Scientist: The target is a glyoxalase/bleomycin resistance protein/dioxygenase from Actinomycetes.

Target sequence: MSRMIFVNLPVKDVTVSRAFFSGLGFEFNETFSDEHTASLVVSDLATVMLLEEARFKDFIRDEIADTSTSREALFALSADSKDDVDTLCDKALNSGGSAWMDPQDHGFMYGRSFLDPDNHVWEVMWMDPAVASGEQAPGEQAPS

Starting binder: GLSKKQKRKLKKLKKSLQREERKLYREFKKARKKASSEEDKENLGLKLMGKMWNAGMRYEKRKKEIEAE

Predicted starting complex, target first:
């Protein structure tokens, strides 16, 4: 049985967040969206519910984490290729996001990261499928 | 440019990363050999990716610290 995940994520302005993630090429499930909530489709089994802070507070008893001074989470996305990592991250930087950490390129693995408008951290990573499948060790050159 | 001391530290750091990567891969292969389904093998591959990524992040952080000495 494959489980779905729904991540509730507080945002200051859902219109700004919609514009940002649309700029990355993501789509929204409008059935589960309204003026204070946007249902961001990450994959068939993963949804991020972007909730304006007042709506998010309806579900909690504590304070919303302050992403300007602390780290609440890292959200990691897989990628199909090194080019896919660059394409998605470049779109984020051009849509109002900002850089977080320097790119990592270890040959068999490549990744980048960015901050969205609410300073949530997104990582985008690719690993060589030959390593992920067990066909090739990290750092091992393929036969010519 | 980097001093000779910094270059030696970076070389040692890189070798340490490579040793960790080989250890992680060996553990992955051992677990994968015991897996009975394609779903389990795929999940093990994803777990390996996460572990390799975390090792890389620690390496890059230390590399920057050494380069700033």
């Amino acid at each position: 049985m494959s489980r779905m995940i729904f991540v509730n994520l507080p945002v200051k302005d859902v219109t700004v967040s919609r514009a940002f993630f649309s700029g990355l090429g993501f789509e929204f499930n409008e059935t589960f969206s309204d003026e204070h909530t946007a249902s961001l489709v990450v994959s068939d089994l993963a949804t991020v519910m972007l909730l304006e802070e007042a709506r998010f507070k309806d579900f909690i008893r504590d304070e919303i984490a302050d992403t300007s001074t602390s780290r609440e989470a890292l959200f990691a996305l897989s990628a199909d290729s090194k080019d896919d990592v660059d394409t998605l991250c470049d779109k984020a930087l051009n849509s109002g996001g900002s850089a977080w950490m320097d790119p990592q390129d270890h040959g068999f693995m490549y990744g980048r990261s960015f901050l969205d408008p609410d300073n949530h951290v997104w990582e985008v990573m690719w690993m060589d499928p030959a390593v992920a499948s067990g066909e090739q060790a990290p750092g091992e050159q393929a036969p010519s | 440019g980097l001093s000779k001391k910094q270059k030696r530290k970076l070389k040692k750091l890189k070798k340490s990363l490579q040793r960790e990567e080989r250890k992680l891969y060996r553990e992955f292969k051992k677990a994968r050999k015991k897996a009975s389904s394609e779903e389990d093998k795929e999940n093990l591959g994803l777990k390996l990716m996460g572990k390799m990524w975390n090792a890389g992040m620690r390496y890059e952080k230390r590399k920057k610290e050494i380069e700033a000495e």

All structures and binding effects here are computed predictions, not measurements.

Take the claim that M57->W, in the binder's second helix, would impair predicted recognition of the target. Is it true?

Colleague: M57 has no dependable contacts, since the starting binder has no settled pose. Not true; predicted recognition stays steady. W57 lies against the target's M101 and Q104 and hydrogen-bonds to E123, without a clear benefit. The starting binder remains the reference, our best design so far.

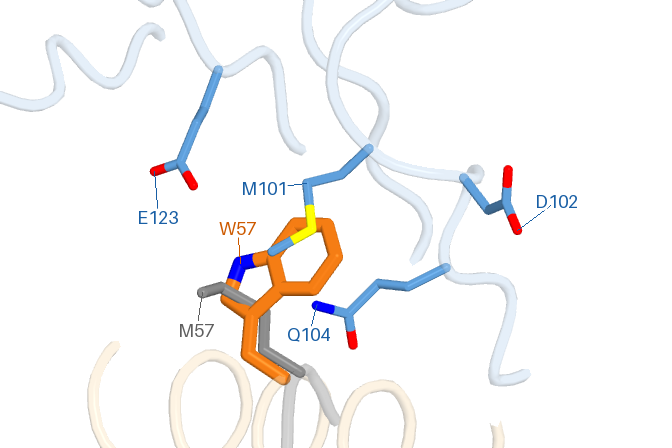
Binder edit M57->W near target M101, Q104 and E123, with the old side chain gray, the new one orange and target residues blue. Here and below, any dashes link polar atoms that lie close in one sampled model; some don't hold up in repeat predictions, and the text doesn't count them.

Scientist: If we swap in F28->L in the first helix, with G50->F, Y59->F and A68->K in the second, is the binder expected to hold on any differently?

Colleague: None of the old residues has a reliable partner. The predicted hold is much as before, and the pose stays uncertain, so we drop these edits.

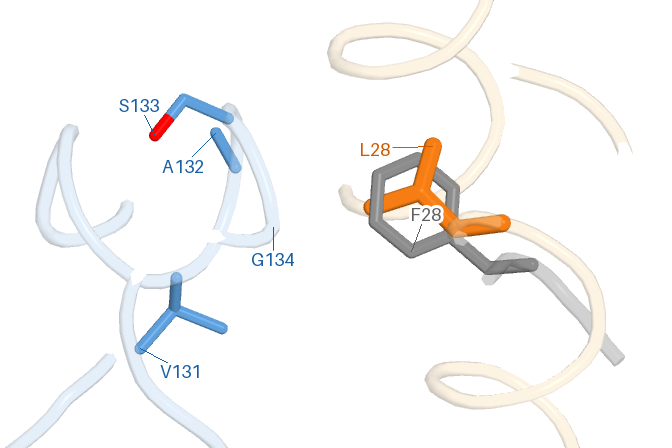
Binder edit F28->L near target V131, A132, S133 and G134.

Scientist: Is the variant with M52->L, in the second helix, predicted to bind better or worse than the reference?

Colleague: M52's contacts are uncertain too. The prediction is worse. Leucine is branched and less flexible than methionine, but without a trustworthy pose, contacts can't explain the loss.

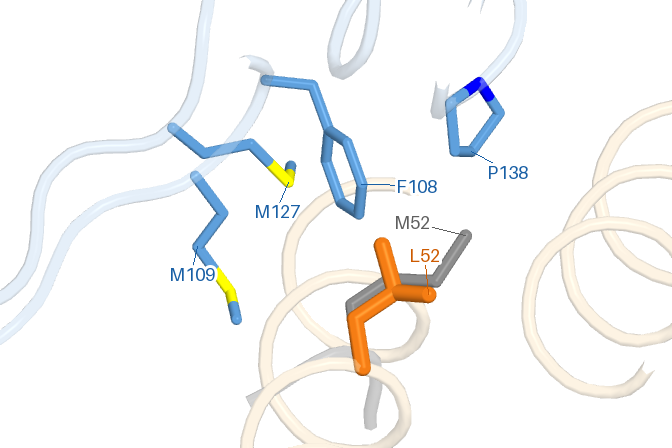
Binder edit M52->L near target F108, M109, M127 and P138.

Scientist: Is E60->H, further along that helix, something I'd regret ordering?

Colleague: E60 has no established partner. Not really; predicted binding is about unchanged. Removing this negative charge doesn't settle the pose, and the reference stands.

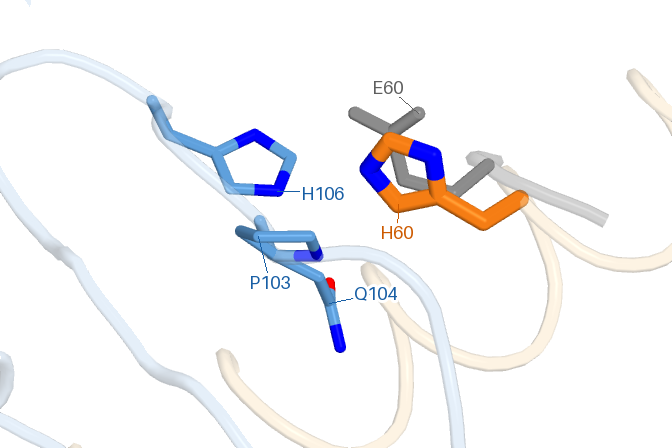
Binder edit E60->H near target P103, Q104 and H106.

Scientist: Suppose I say Y25->W in the first helix, plus M49->S, M57->P and E60->K in the second, would impair modelled recognition. True?

Colleague: The old contacts are again unknown. True, the modelled recognition is impaired, and the pose remains unresolved. Proline tends to disrupt helices, so P57 is a suspect, but the edits can't be separated.

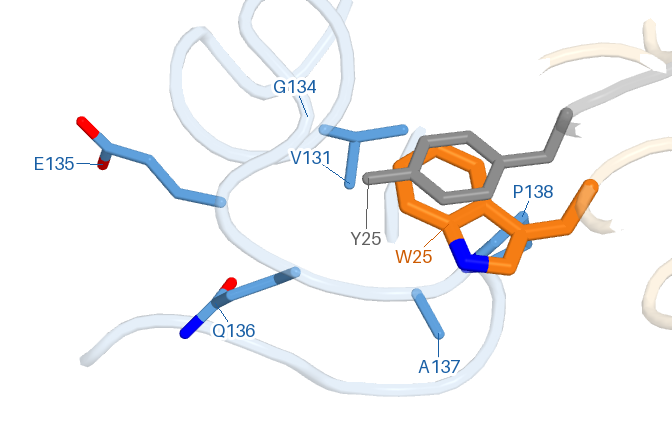
Binder edit Y25->W near target V131, G134, Q136 and P138.

Scientist: Is the binder expected to hold on any differently with G56->I, in the second helix?

Colleague: G56 has no side chain and no dependable contact. Yes, the predicted hold is far better, and this becomes the reference. The binder now has a defined pose, with I56 against the target's Q104, H106 and M109. Isoleucine probably fills space that glycine left empty, and it may also steady the helix.

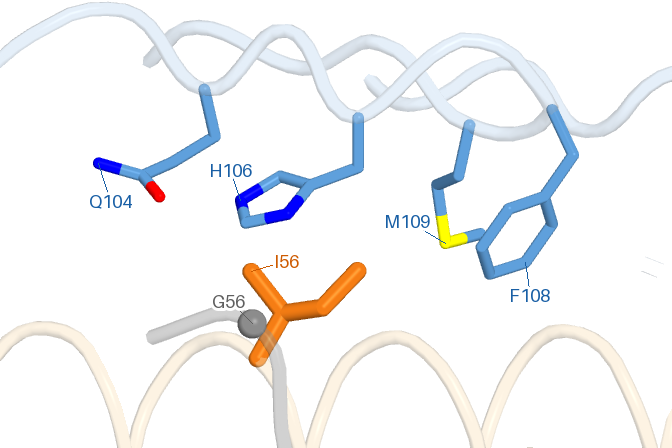
Binder edit G56->I near target Q104, H106, F108 and M109.

Scientist: With E21->V, Y25->R and F28->V in the first helix, together with M52->G, is the variant predicted to bind better or worse?

Colleague: In the reference, E21 touches the target's F108, and M52 touches F108 and P138. F28 meets A132 and G134. Y25 lies along V131 and the loop from G134 to P138, hydrogen-bonding to the backbone of G134 and Q136.

The variant is predicted to be worse. V21 keeps F108, but V28 and G52 only graze the target. R25 gains a salt bridge to E140 and a bond to E135's backbone while giving up most of tyrosine's loop contacts. Lost packing probably outweighs those gains, though no single edit can be blamed.

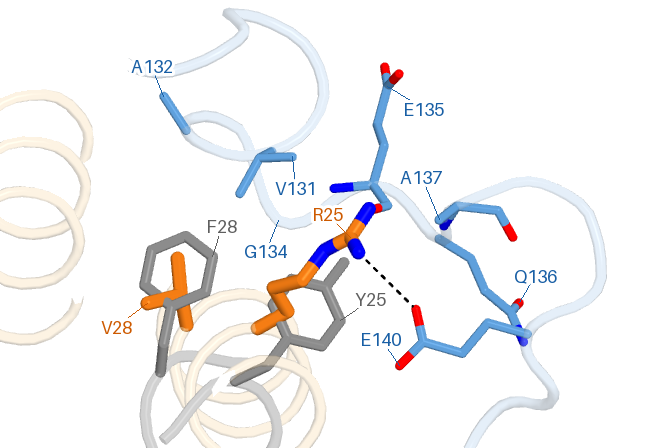
Binder edits Y25->R and F28->V near target V131, A132, G134, E135 and E140.

Scientist: Would I regret ordering M57->K?

Colleague: M57 rests against the target's M101 and Q104. No, predicted binding improves, and this is the new reference. K57 keeps M101 and forms a salt bridge with E123. Lysine seems to suit both neighbors, offering a hydrocarbon stem to the methionine and a positive tip to the glutamate.

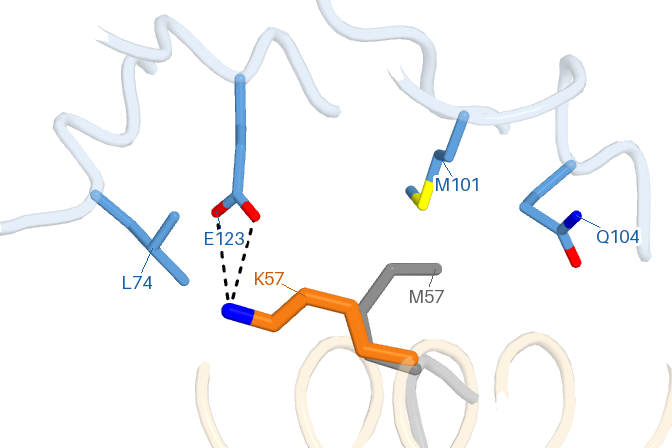
Binder edit M57->K near target L74, M101, Q104 and E123.

Scientist: True or false: E21->Q would impair computed recognition.

Colleague: E21 leans on the target's F108. False; computed recognition stays steady. Q21 makes the same contact, suggesting that the charge matters little here. The reference keeps E21.

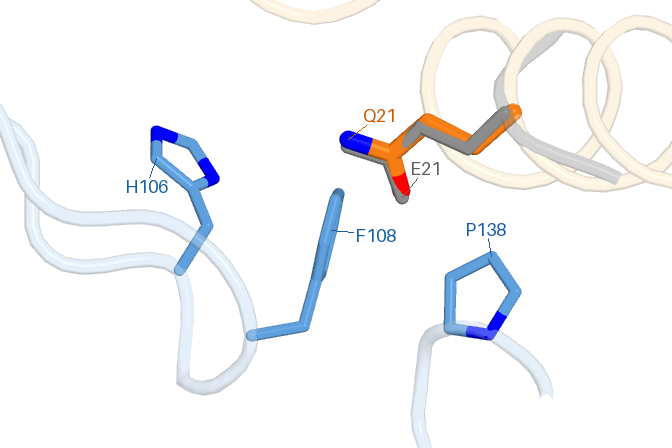
Binder edit E21->Q near target H106, F108 and P138.

Scientist: If we swap in M49->S alone, does the modelled hold change?

Colleague: M49 lies against M125 and M127 on a target strand. Yes, the binder is predicted to lose some hold, so M49 stays. S49 touches only M127. Serine is probably too short and polar to cover this hydrophobic patch.

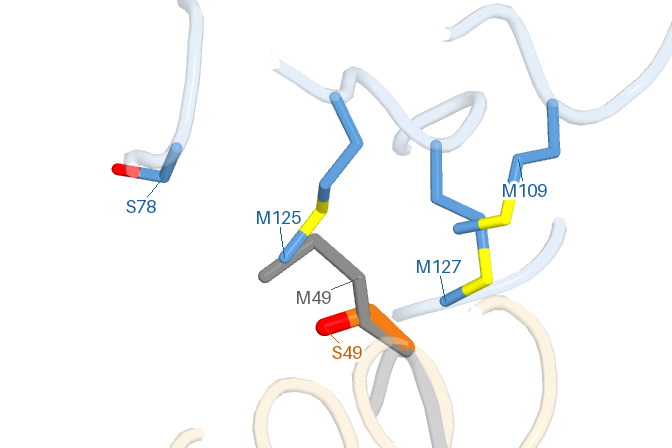
Binder edit M49->S near target S78, M109, M125 and M127.

Scientist: How would E21->M, Y25->W, L48->I and Y59->N compare with the reference?

Colleague: E21 touches the target's F108, and Y25 spans V131 and the loop beyond it. In the second helix, L48 meets M127 and Y59 meets H106.

The modelled binding is worse. M21 keeps F108, and W25 keeps much of the loop but loses V131 and the bond to G134. I48 hardly reaches M127, and N59 has no lasting partner. Thinner packing is a plausible cause, but each edit's share is unknown.

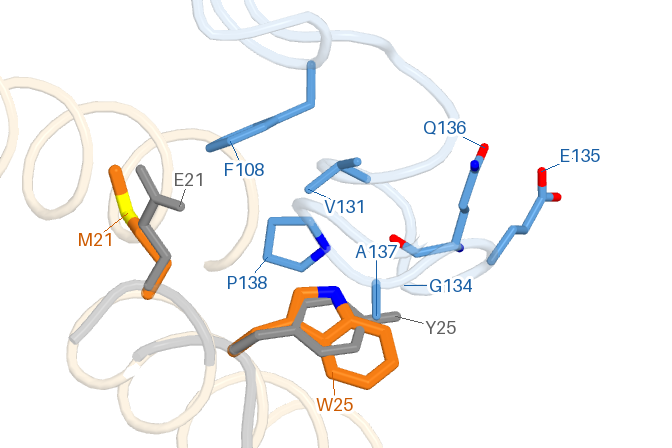
Binder edits Y25->W and E21->M near target F108, V131, G134, Q136 and P138.

Scientist: Is L48->V an order I'd regret?

Colleague: L48's partner is the target's M127. Probably; predicted binding gets worse, even though the binder's M49 picks up M109. V48 only brushes M127, much as I48 did. Both branch close to the backbone, so leucine's shape likely reaches better and suits the helix. L48 stays.

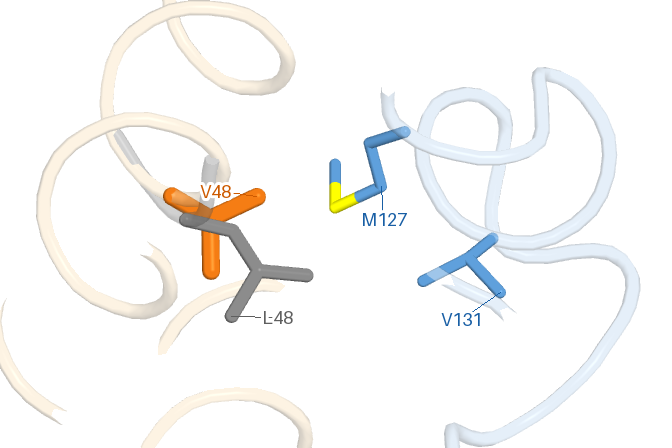
Binder edit L48->V near target M127 and V131.

Scientist: R19->K and Y25->W in the first helix, with N43->E and I56->G in the second, would impair predicted recognition. Is that true?

Colleague: R19 and N43 have no regular partners. Y25 holds the target loop, and I56 sits against Q104, H106 and M109.

True, predicted recognition is greatly impaired. K19 and E43 still make no steady contact, and W25 covers the loop without tyrosine's hydrogen bonds. G56 scarcely meets Q104 and H106, and the binder's W53 loses M101. Given what G56->I did alone, reversing it is the likeliest cause, though other edits may contribute.

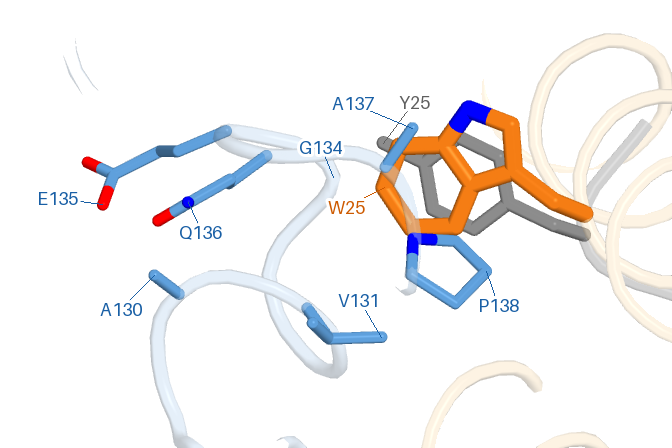
Binder edit Y25->W near target V131, G134, Q136, A137 and P138.

Scientist: Does K57->A change the binder's computed hold?

Colleague: K57 touches the target's M101 and pairs with E123. Yes, the predicted hold is far weaker, so K57 stays. A57 makes no lasting contact, and the binder's W53 also loses M101. Alanine removes both charge and reach, which probably explains why the loss is so large.

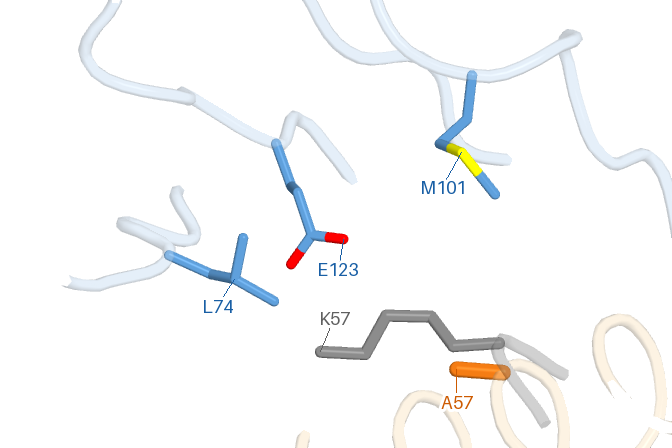
Binder edit K57->A near target L74, M101 and E123.

Scientist: Is the M52->W variant predicted to bind better or worse?

Colleague: M52 sits against the target's F108 and P138. The prediction is far worse than the reference. W52 adds M109 and M127, but the binder's E21 loses F108 and its Y25 loses G134. The bulky ring may push the first helix away from the target. Leucine also fared worse here, so methionine's slim, flexible shape seems to matter.

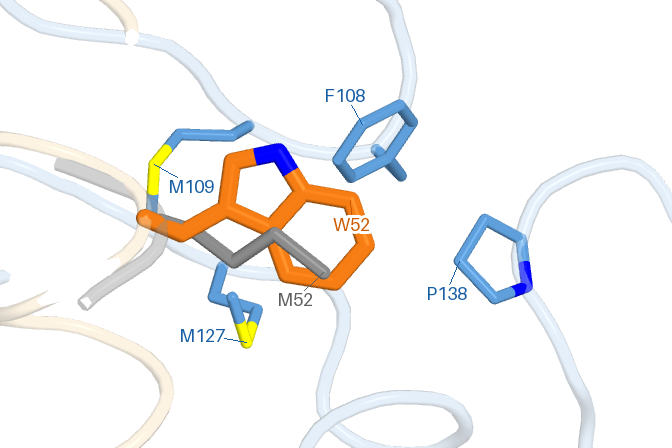
Binder edit M52->W near target F108, M109, M127 and P138.

Scientist: Would I regret ordering E21->Q, Y25->W, F28->M and E60->Y together?

Colleague: E21 touches the target's F108, Y25 lies along the loop, and F28 meets G134. E60 touches and hydrogen-bonds to Q104, but sits close to the similarly charged D102.

No, predicted binding improves, and all these edits enter the reference. Q21 adds P138. W25 covers the loop and bonds to the backbone of V131 and Q136, while M28 only skims the target. Y60 lies against M101, D102 and Q104, hydrogen-bonding to D102's side chain and backbone. Replacing repulsion with hydrogen bonds plausibly helps, but no variant isolates Y60. E21->Q alone made little difference, and W25 also appeared in variants that fared worse.

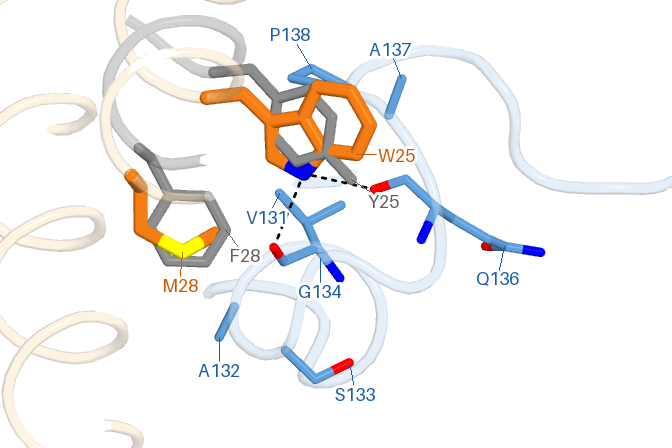
Binder edits Y25->W and F28->M near target V131, S133, G134, Q136 and P138.

Scientist: Take the claim that W53->L, in the second helix, would impair modelled recognition. True?

Colleague: W53 contacts the target's M101, Q104, M109, G111, E123 and M125, and hydrogen-bonds to E123. True, the computed recognition is severely impaired, and the binder no longer has a reliable pose. Leucine lacks both the broad ring and its hydrogen-bond donor, so W53 looks like a central anchor. We keep it.

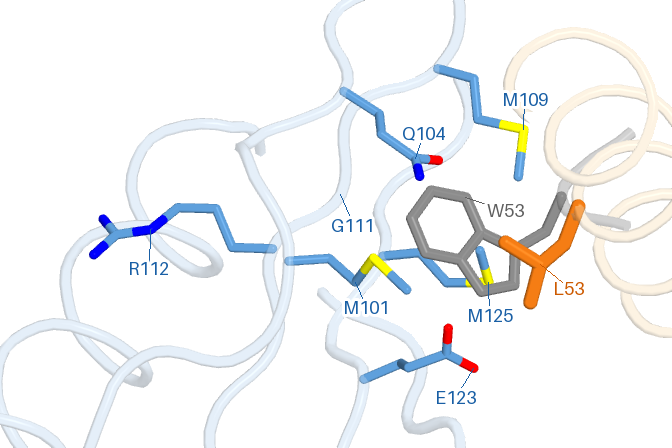
Binder edit W53->L near target M101, Q104, M109, G111, E123 and M125.

Scientist: Which design is best overall?

Colleague: The one carrying E21->Q, Y25->W, F28->M, G56->I, M57->K and E60->Y. It is predicted to bind far better than the start, with a confidently modelled interface.

Its sequence: GLSKKQKRKLKKLKKSLQREQRKLWREMKKARKKASSEEDKENLGLKLMGKMWNAIKRYYKRKKEIEAE

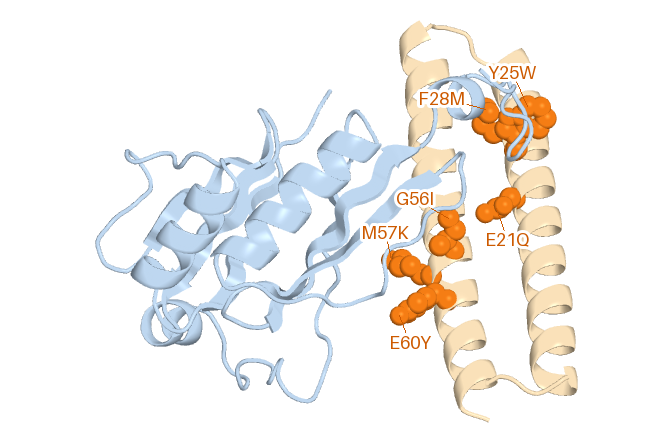
The whole final complex, with the target pale blue, the binder pale orange and side chains that differ from the start as orange spheres.

Scientist: What does this target want from a binder?

Colleague: The predictions favor a largely hydrophobic face on the second helix. W53 lies on the target's strands and bonds to E123, I56 fills the space by H106 and M109, and K57 supplies a long, positive partner for E123. L48 and M49 cover the patch around M127, while flexible M52 fits against F108 and P138.

With less certain individual value, the best design has an aromatic residue at 25 along the loop from G134 to P138, Y59 against H106, and Y60 and K64 engaging D102. Position 21 accepts glutamate or glutamine.

The predictions argue against shrinking 48, 49, 53, 56 or 57, and against leucine or tryptophan at 52, where extra contacts can come at the cost of the first helix's fit.